Nanobody design against a GIY-YIG domain-containing protein

The starting design was a 121-residue nanobody that sat with its CDR loops and part of its framework against strands and loops of the target, a GIY-YIG domain-containing protein from unclassified Deltaproteobacteria. All structures and binding changes described here were computed predictions, not measurements.

Target: MRHLINQWIGPFGYRDAFYVVKTGLYLVYVGQTPIYLAAGVDLSRAMSEHLIFRDRRVAPADMTGREMMDYSRRYNIRLTAKLARVRELEGNPVEDLETLNDIVSLLVSQSRFPCNIYGREQYDGAQQLRVENHGKYHPLGQVYEVAENDAPSQ

Starting nanobody: QVQLVESGGGSVQAGGSLRLSCAASGVTDNIDFMGWFRQAPGKQREFVAAIEVKDGDTYYADSVKGRFTITRDNAKNTMYLQMDSLKPEDTAVYYCNAIEWISDYDSESYWGQGTQVTVSS

Numbering is sequential along each chain, not by an antibody scheme. Nanobody residues F33, F37, F47, A50, Y59 and I99 covered a hydrophobic patch formed by target F12, Y19 and V20, while framework D62 paired with target K22. In CDR3, Y105 rested against target Y29 and Q32, and D106 formed a salt bridge with target R78. Hydrogen bonds linked the binder's D104 backbone to target K82, its S107 to target P11 and R78, and its S109 to target D16. Each design below added swaps to the best nanobody so far, called the incumbent.

The binder bearing S109L was predicted to stick to the target far worse than the starting design. Serine had hydrogen-bonded to target D16, and with leucine there was no reliable bound arrangement. Replacing a small hydroxyl with a larger hydrocarbon probably left the target's carboxylate without a polar partner.

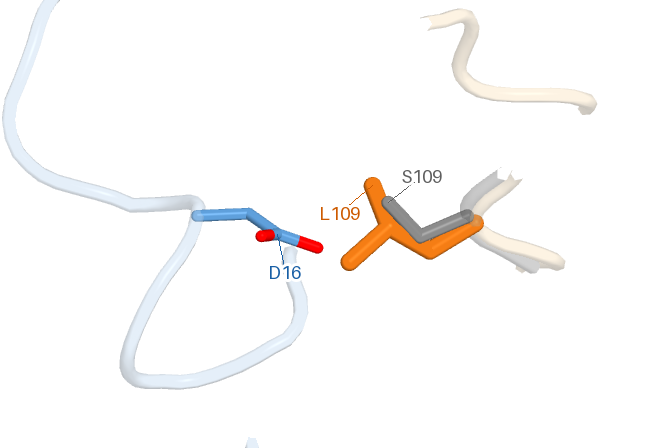
S109L laid onto the earlier pose beside target D16, with the old side chain gray, the new one orange and the target blue. In every panel, a dashed line is a polar contact in that particular model; the text follows the consensus of the predictions, so the two can differ.

With Y59M/I99P/S109G in place, modelled binding was far looser, and the nanobody's position became uncertain. Y59 in CDR2 had lain against target V20, I99 against target F12 and Y19, and S109 had bonded to target D16. Proline restricts a backbone and glycine frees it, so CDR3 may have changed shape, but no single swap could be blamed.

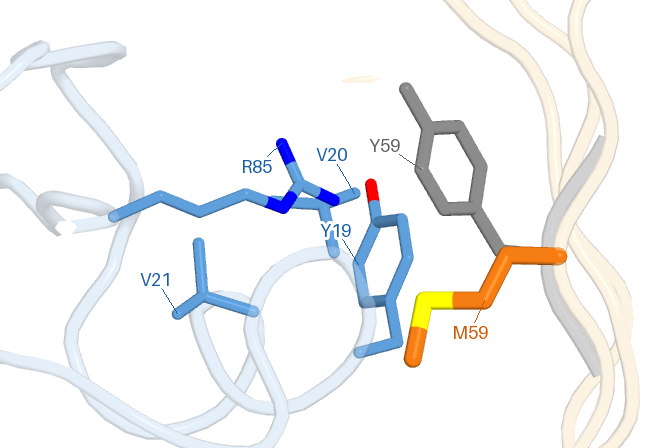
Y59M laid onto the earlier pose, with target Y19, V20, V21 and R85.

The N30S variant gained predicted affinity and became the incumbent. Neither asparagine nor serine at this CDR1 position kept in contact with the target. Elsewhere, binder E52 now met target I9, and binder W101 met target I9 and G10. The smaller residue may have let the neighboring loops settle differently, an indirect effect that the contacts alone could not establish.

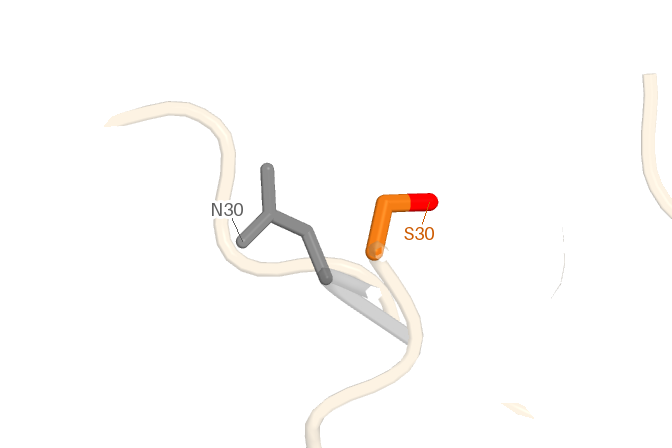
N30S, with no target residue near enough to be drawn.

The design carrying Y59G/W101H was expected to hold the target far less well than the incumbent. Y59 had leaned on target V20 and R85, which glycine could not reach. W101 in CDR3 had covered target I9, G10, P11 and K136 and hydrogen-bonded to the P11 backbone, whereas histidine only grazed the last three. Binder A50 picked up target Y19, but binder E52 lost target I9. Shrinking both aromatics probably gave up too much buried surface.

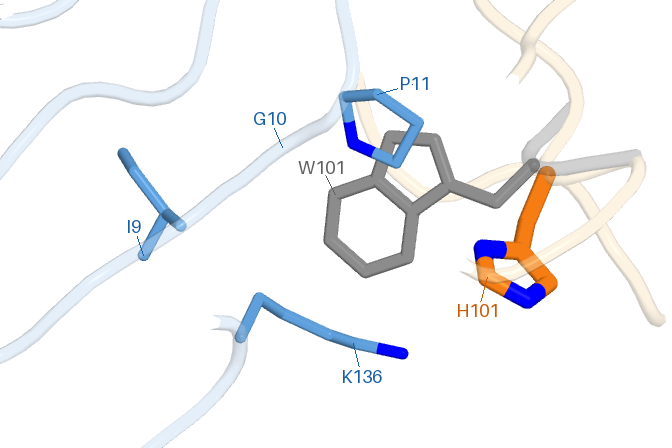
W101H with target I9, G10, P11 and K136.

Once F33Y/Y105F/S107I was introduced, computed binding weakened sharply, leaving no dependable pose. F33 in CDR1 had touched target I9, F18 and V20, and Y105 target Y29 and Q32. S107 had hydrogen-bonded to the target's P11 backbone, which an isoleucine side chain cannot do. That loss, or a new hydroxyl among the hydrophobic neighbors of position 33, might explain the result.

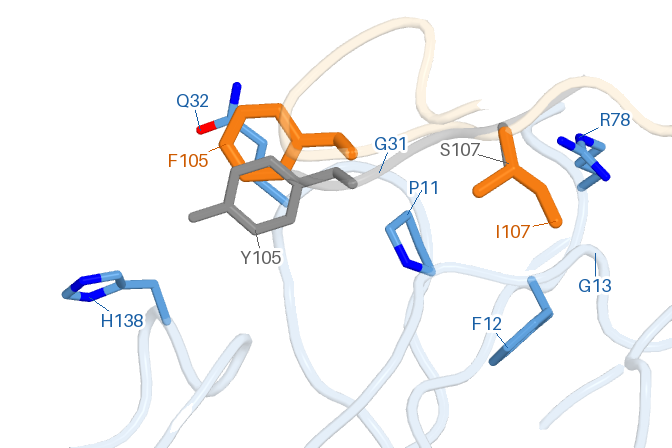
Y105F/S107I laid onto the earlier pose, with target residues including P11, Q32 and R78.

The I99F variant suffered a large loss of predicted affinity. In the incumbent, I99 only brushed target F18, yet a bigger side chain yielded no credible complex. A light contact need not mean spare room: the rigid ring may have crowded the target or the base of CDR3.

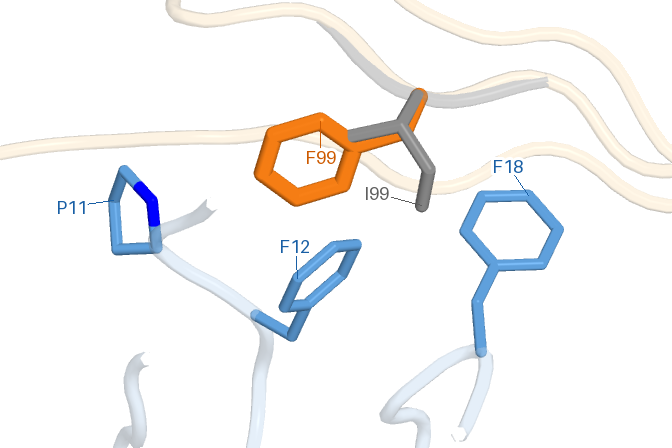
I99F laid onto the earlier pose, with target P11, F12 and F18.

The binder with I99Y/D104E/D106F was modelled as sticking far worse than the incumbent, and could not be placed reliably. It again put a ring at position 99, near target F18, and it removed the charge that had paired D106 with target R78. Either could have hurt. D104E was chemically milder, keeping the charge at a position whose backbone had bonded to target K82.

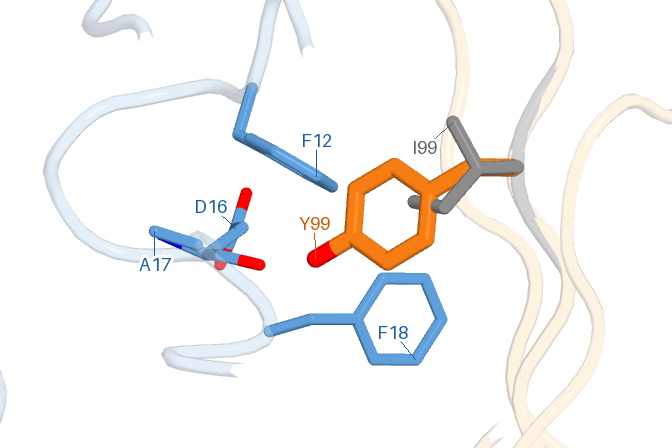
I99Y laid onto the earlier pose, with target F12, D16, A17 and F18.

After the swaps E52M/N97L, the binder was predicted to bind more loosely. E52 in CDR2 had rested on target I9 and N97 in CDR3 had skimmed target F18, but neither replacement held a lasting contact. Binder D104 gained a salt bridge to target K136, while binder F33 and W101 lost target I9 and K136, respectively. The added hydrophobic side chains apparently found no target surface to cover.

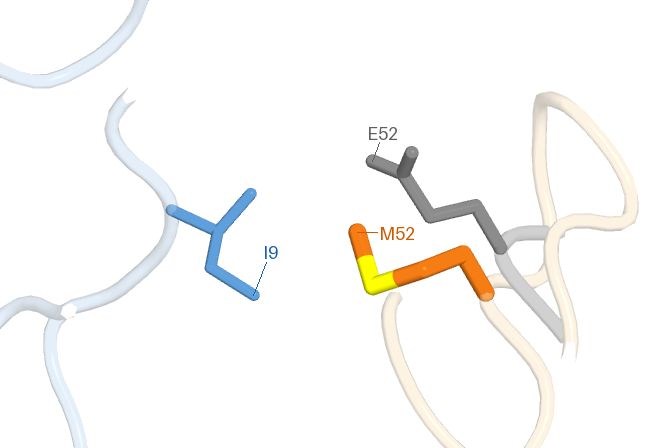
E52M beside target I9.

The G35A/Y59E/D106Y variant lost much of its computed affinity. Position 35 in CDR1 stayed out of contact, and E59 traded tyrosine's packing for a salt bridge with target R85. Y106 gave up the salt bridge to target R78 and only grazed target P11 and G31. Binder S107 also lost its backbone bond to R78, and binder E52 left target I9. The new charge pair seemed a poor exchange for these losses.

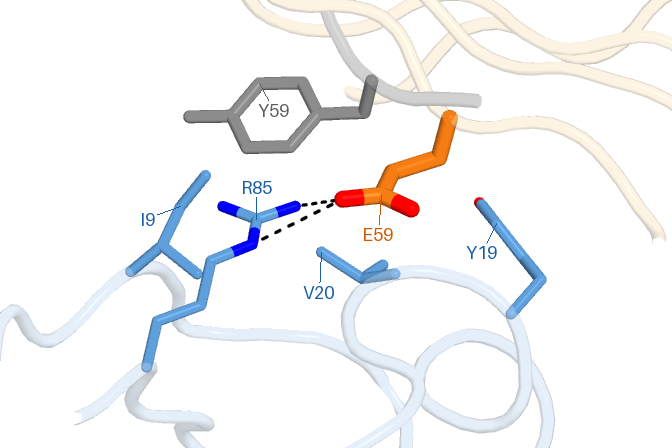
Y59E with target I9, Y19, V20 and R85.

The design bearing E52F/Y105S was expected to stick far more weakly than the incumbent. No trustworthy pose emerged, so the cause remained uncertain. Serine lacked the ring that had lain against target Y29 and Q32, and phenylalanine may have been too bulky beside target I9.

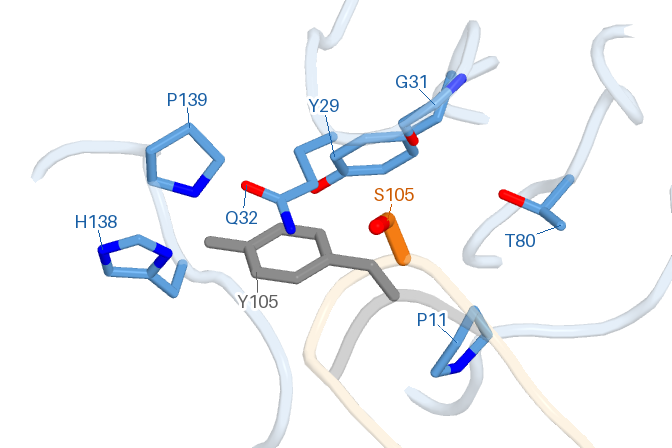
Y105S with target residues including Y29, Q32, H138 and P139.

With D104L alone, predicted binding became far looser and the nanobody had no well-defined placement. D104 had bonded to target K82 through its backbone, which leucine also has, so that contact did not explain the loss. Aspartate may have supported the loop's shape or suited the positive charge of nearby target K136.

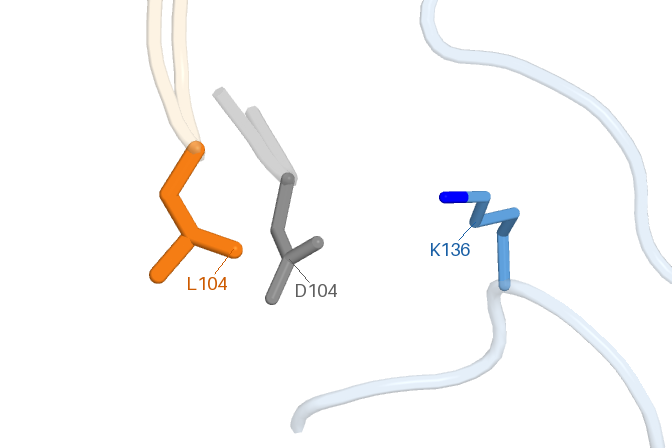
D104L laid onto the earlier pose beside target K136.

The S103I/Y105D variant showed a steep fall in modelled affinity and gave no convincing complex. S103 in CDR3 had made only glancing contact with target P11, while Y105 had lain on target Y29 and Q32. A short, charged aspartate is costly to bury and was probably a poor substitute for that ring, though S103I may have contributed.

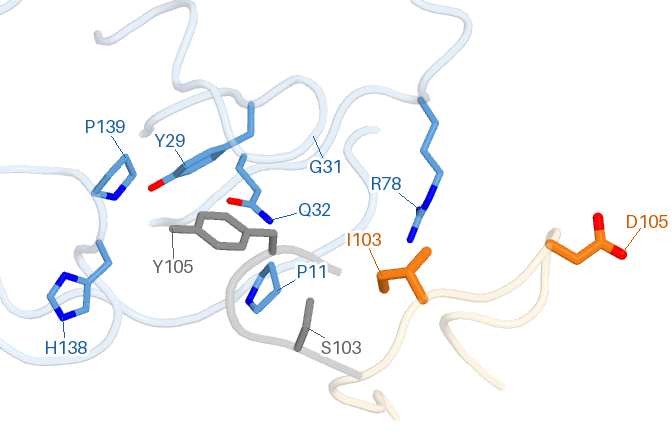
S103I/Y105D laid onto the earlier pose, with target residues including P11, Y29 and Q32.

The binder bearing F33L/E108I was predicted to stick better than the incumbent, and both swaps were carried forward with N30S. Where F33 had touched target I9, F18 and V20, leucine met target F12 and F18. It stayed hydrophobic and may have fitted better against those rings. Position 108 in CDR3 had no stable target contact before or after, but an indirect benefit could not be excluded.

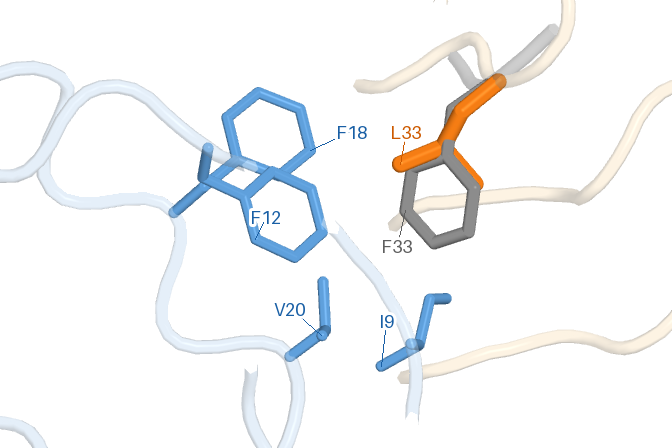
F33L with target I9, F12, F18 and V20.

Once E52P/Y105D/D106G was added, computed binding was far weaker, with no reliable pose. E52 had by then only skimmed target I9, but Y105 had nestled against target Y29, Q32, H138 and P139, and D106 had paired with target R78. Losing the ring and the salt bridge together probably undid the grip of CDR3, and proline may have distorted CDR2.

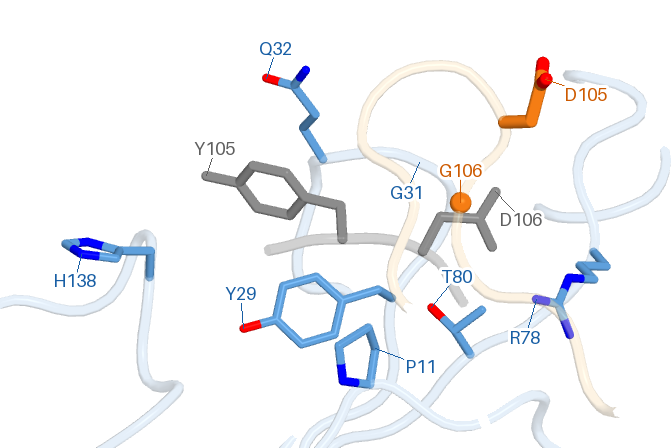
Y105D/D106G laid onto the earlier pose, with target residues including Y29, Q32, R78 and H138.

The T58H/I99L/Y105F variant gained predicted affinity and replaced the incumbent. L99 reached target F12 as well as F18. F105 kept the tyrosine's packing partners, suggesting that the hydroxyl was dispensable, and position 58 in CDR2 stayed off the target. Binder F37 gained target D16, and binder F47 and A50 gained target F18, while F47 lost target V20 and binder Y59 lost target R85. Closer packing around F18 was a plausible cause, though no swap was tested alone.

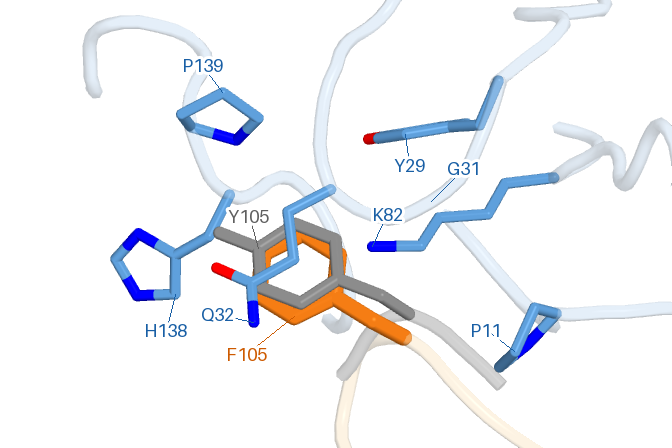
Y105F with target residues including Y29, Q32, H138 and P139.

The best design overall was N30S/F33L/T58H/I99L/Y105F/E108I. It had a confidently modelled interface and was predicted to bind far better than the starting nanobody.

Final nanobody: QVQLVESGGGSVQAGGSLRLSCAASGVTDSIDLMGWFRQAPGKQREFVAAIEVKDGDHYYADSVKGRFTITRDNAKNTMYLQMDSLKPEDTAVYYCNALEWISDFDSISYWGQGTQVTVSS

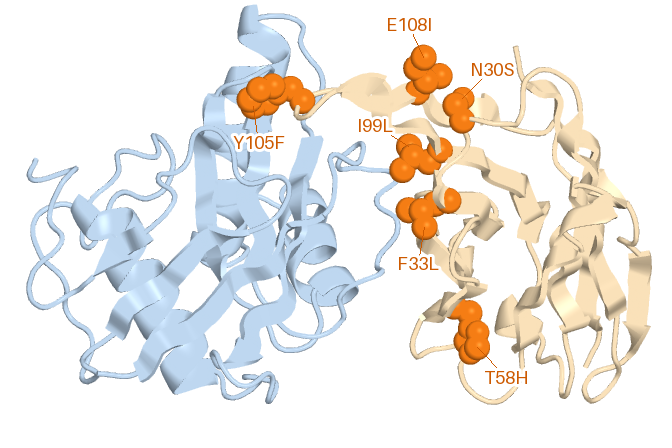
The whole final complex, with the target pale blue, the binder pale orange and side chains that differ from the start as orange spheres.

The predictions favored a binder that enclosed target F12 and F18 with well-fitted hydrophobic side chains: leucines at 33 and 99, supported around F18 by F37, F47 and A50. They also favored keeping aromatics, with binder W101 along target I9 to F12, binder Y59 on target V20, and phenylalanine or tyrosine at 105 against target Y29, Q32, H138 and P139. Every improved design retained the polar CDR3 residues D104, D106, S107 and S109, with D106 and S107 holding target R78. In the final model, framework R45 and D62 supplied salt bridges to target D16 and K22.

The predictions disfavored an aromatic ring at binder position 99 and leucine at 104 or 109, each shown by a single swap. Designs that removed the ring at 59, 101 or 105, or the acid at 106, also fared far worse, although those swaps always came with others. Modelled binding improved with modest reshaping of hydrophobic contacts and with swaps outside the contact surface, while the aromatic and polar anchors stayed in place.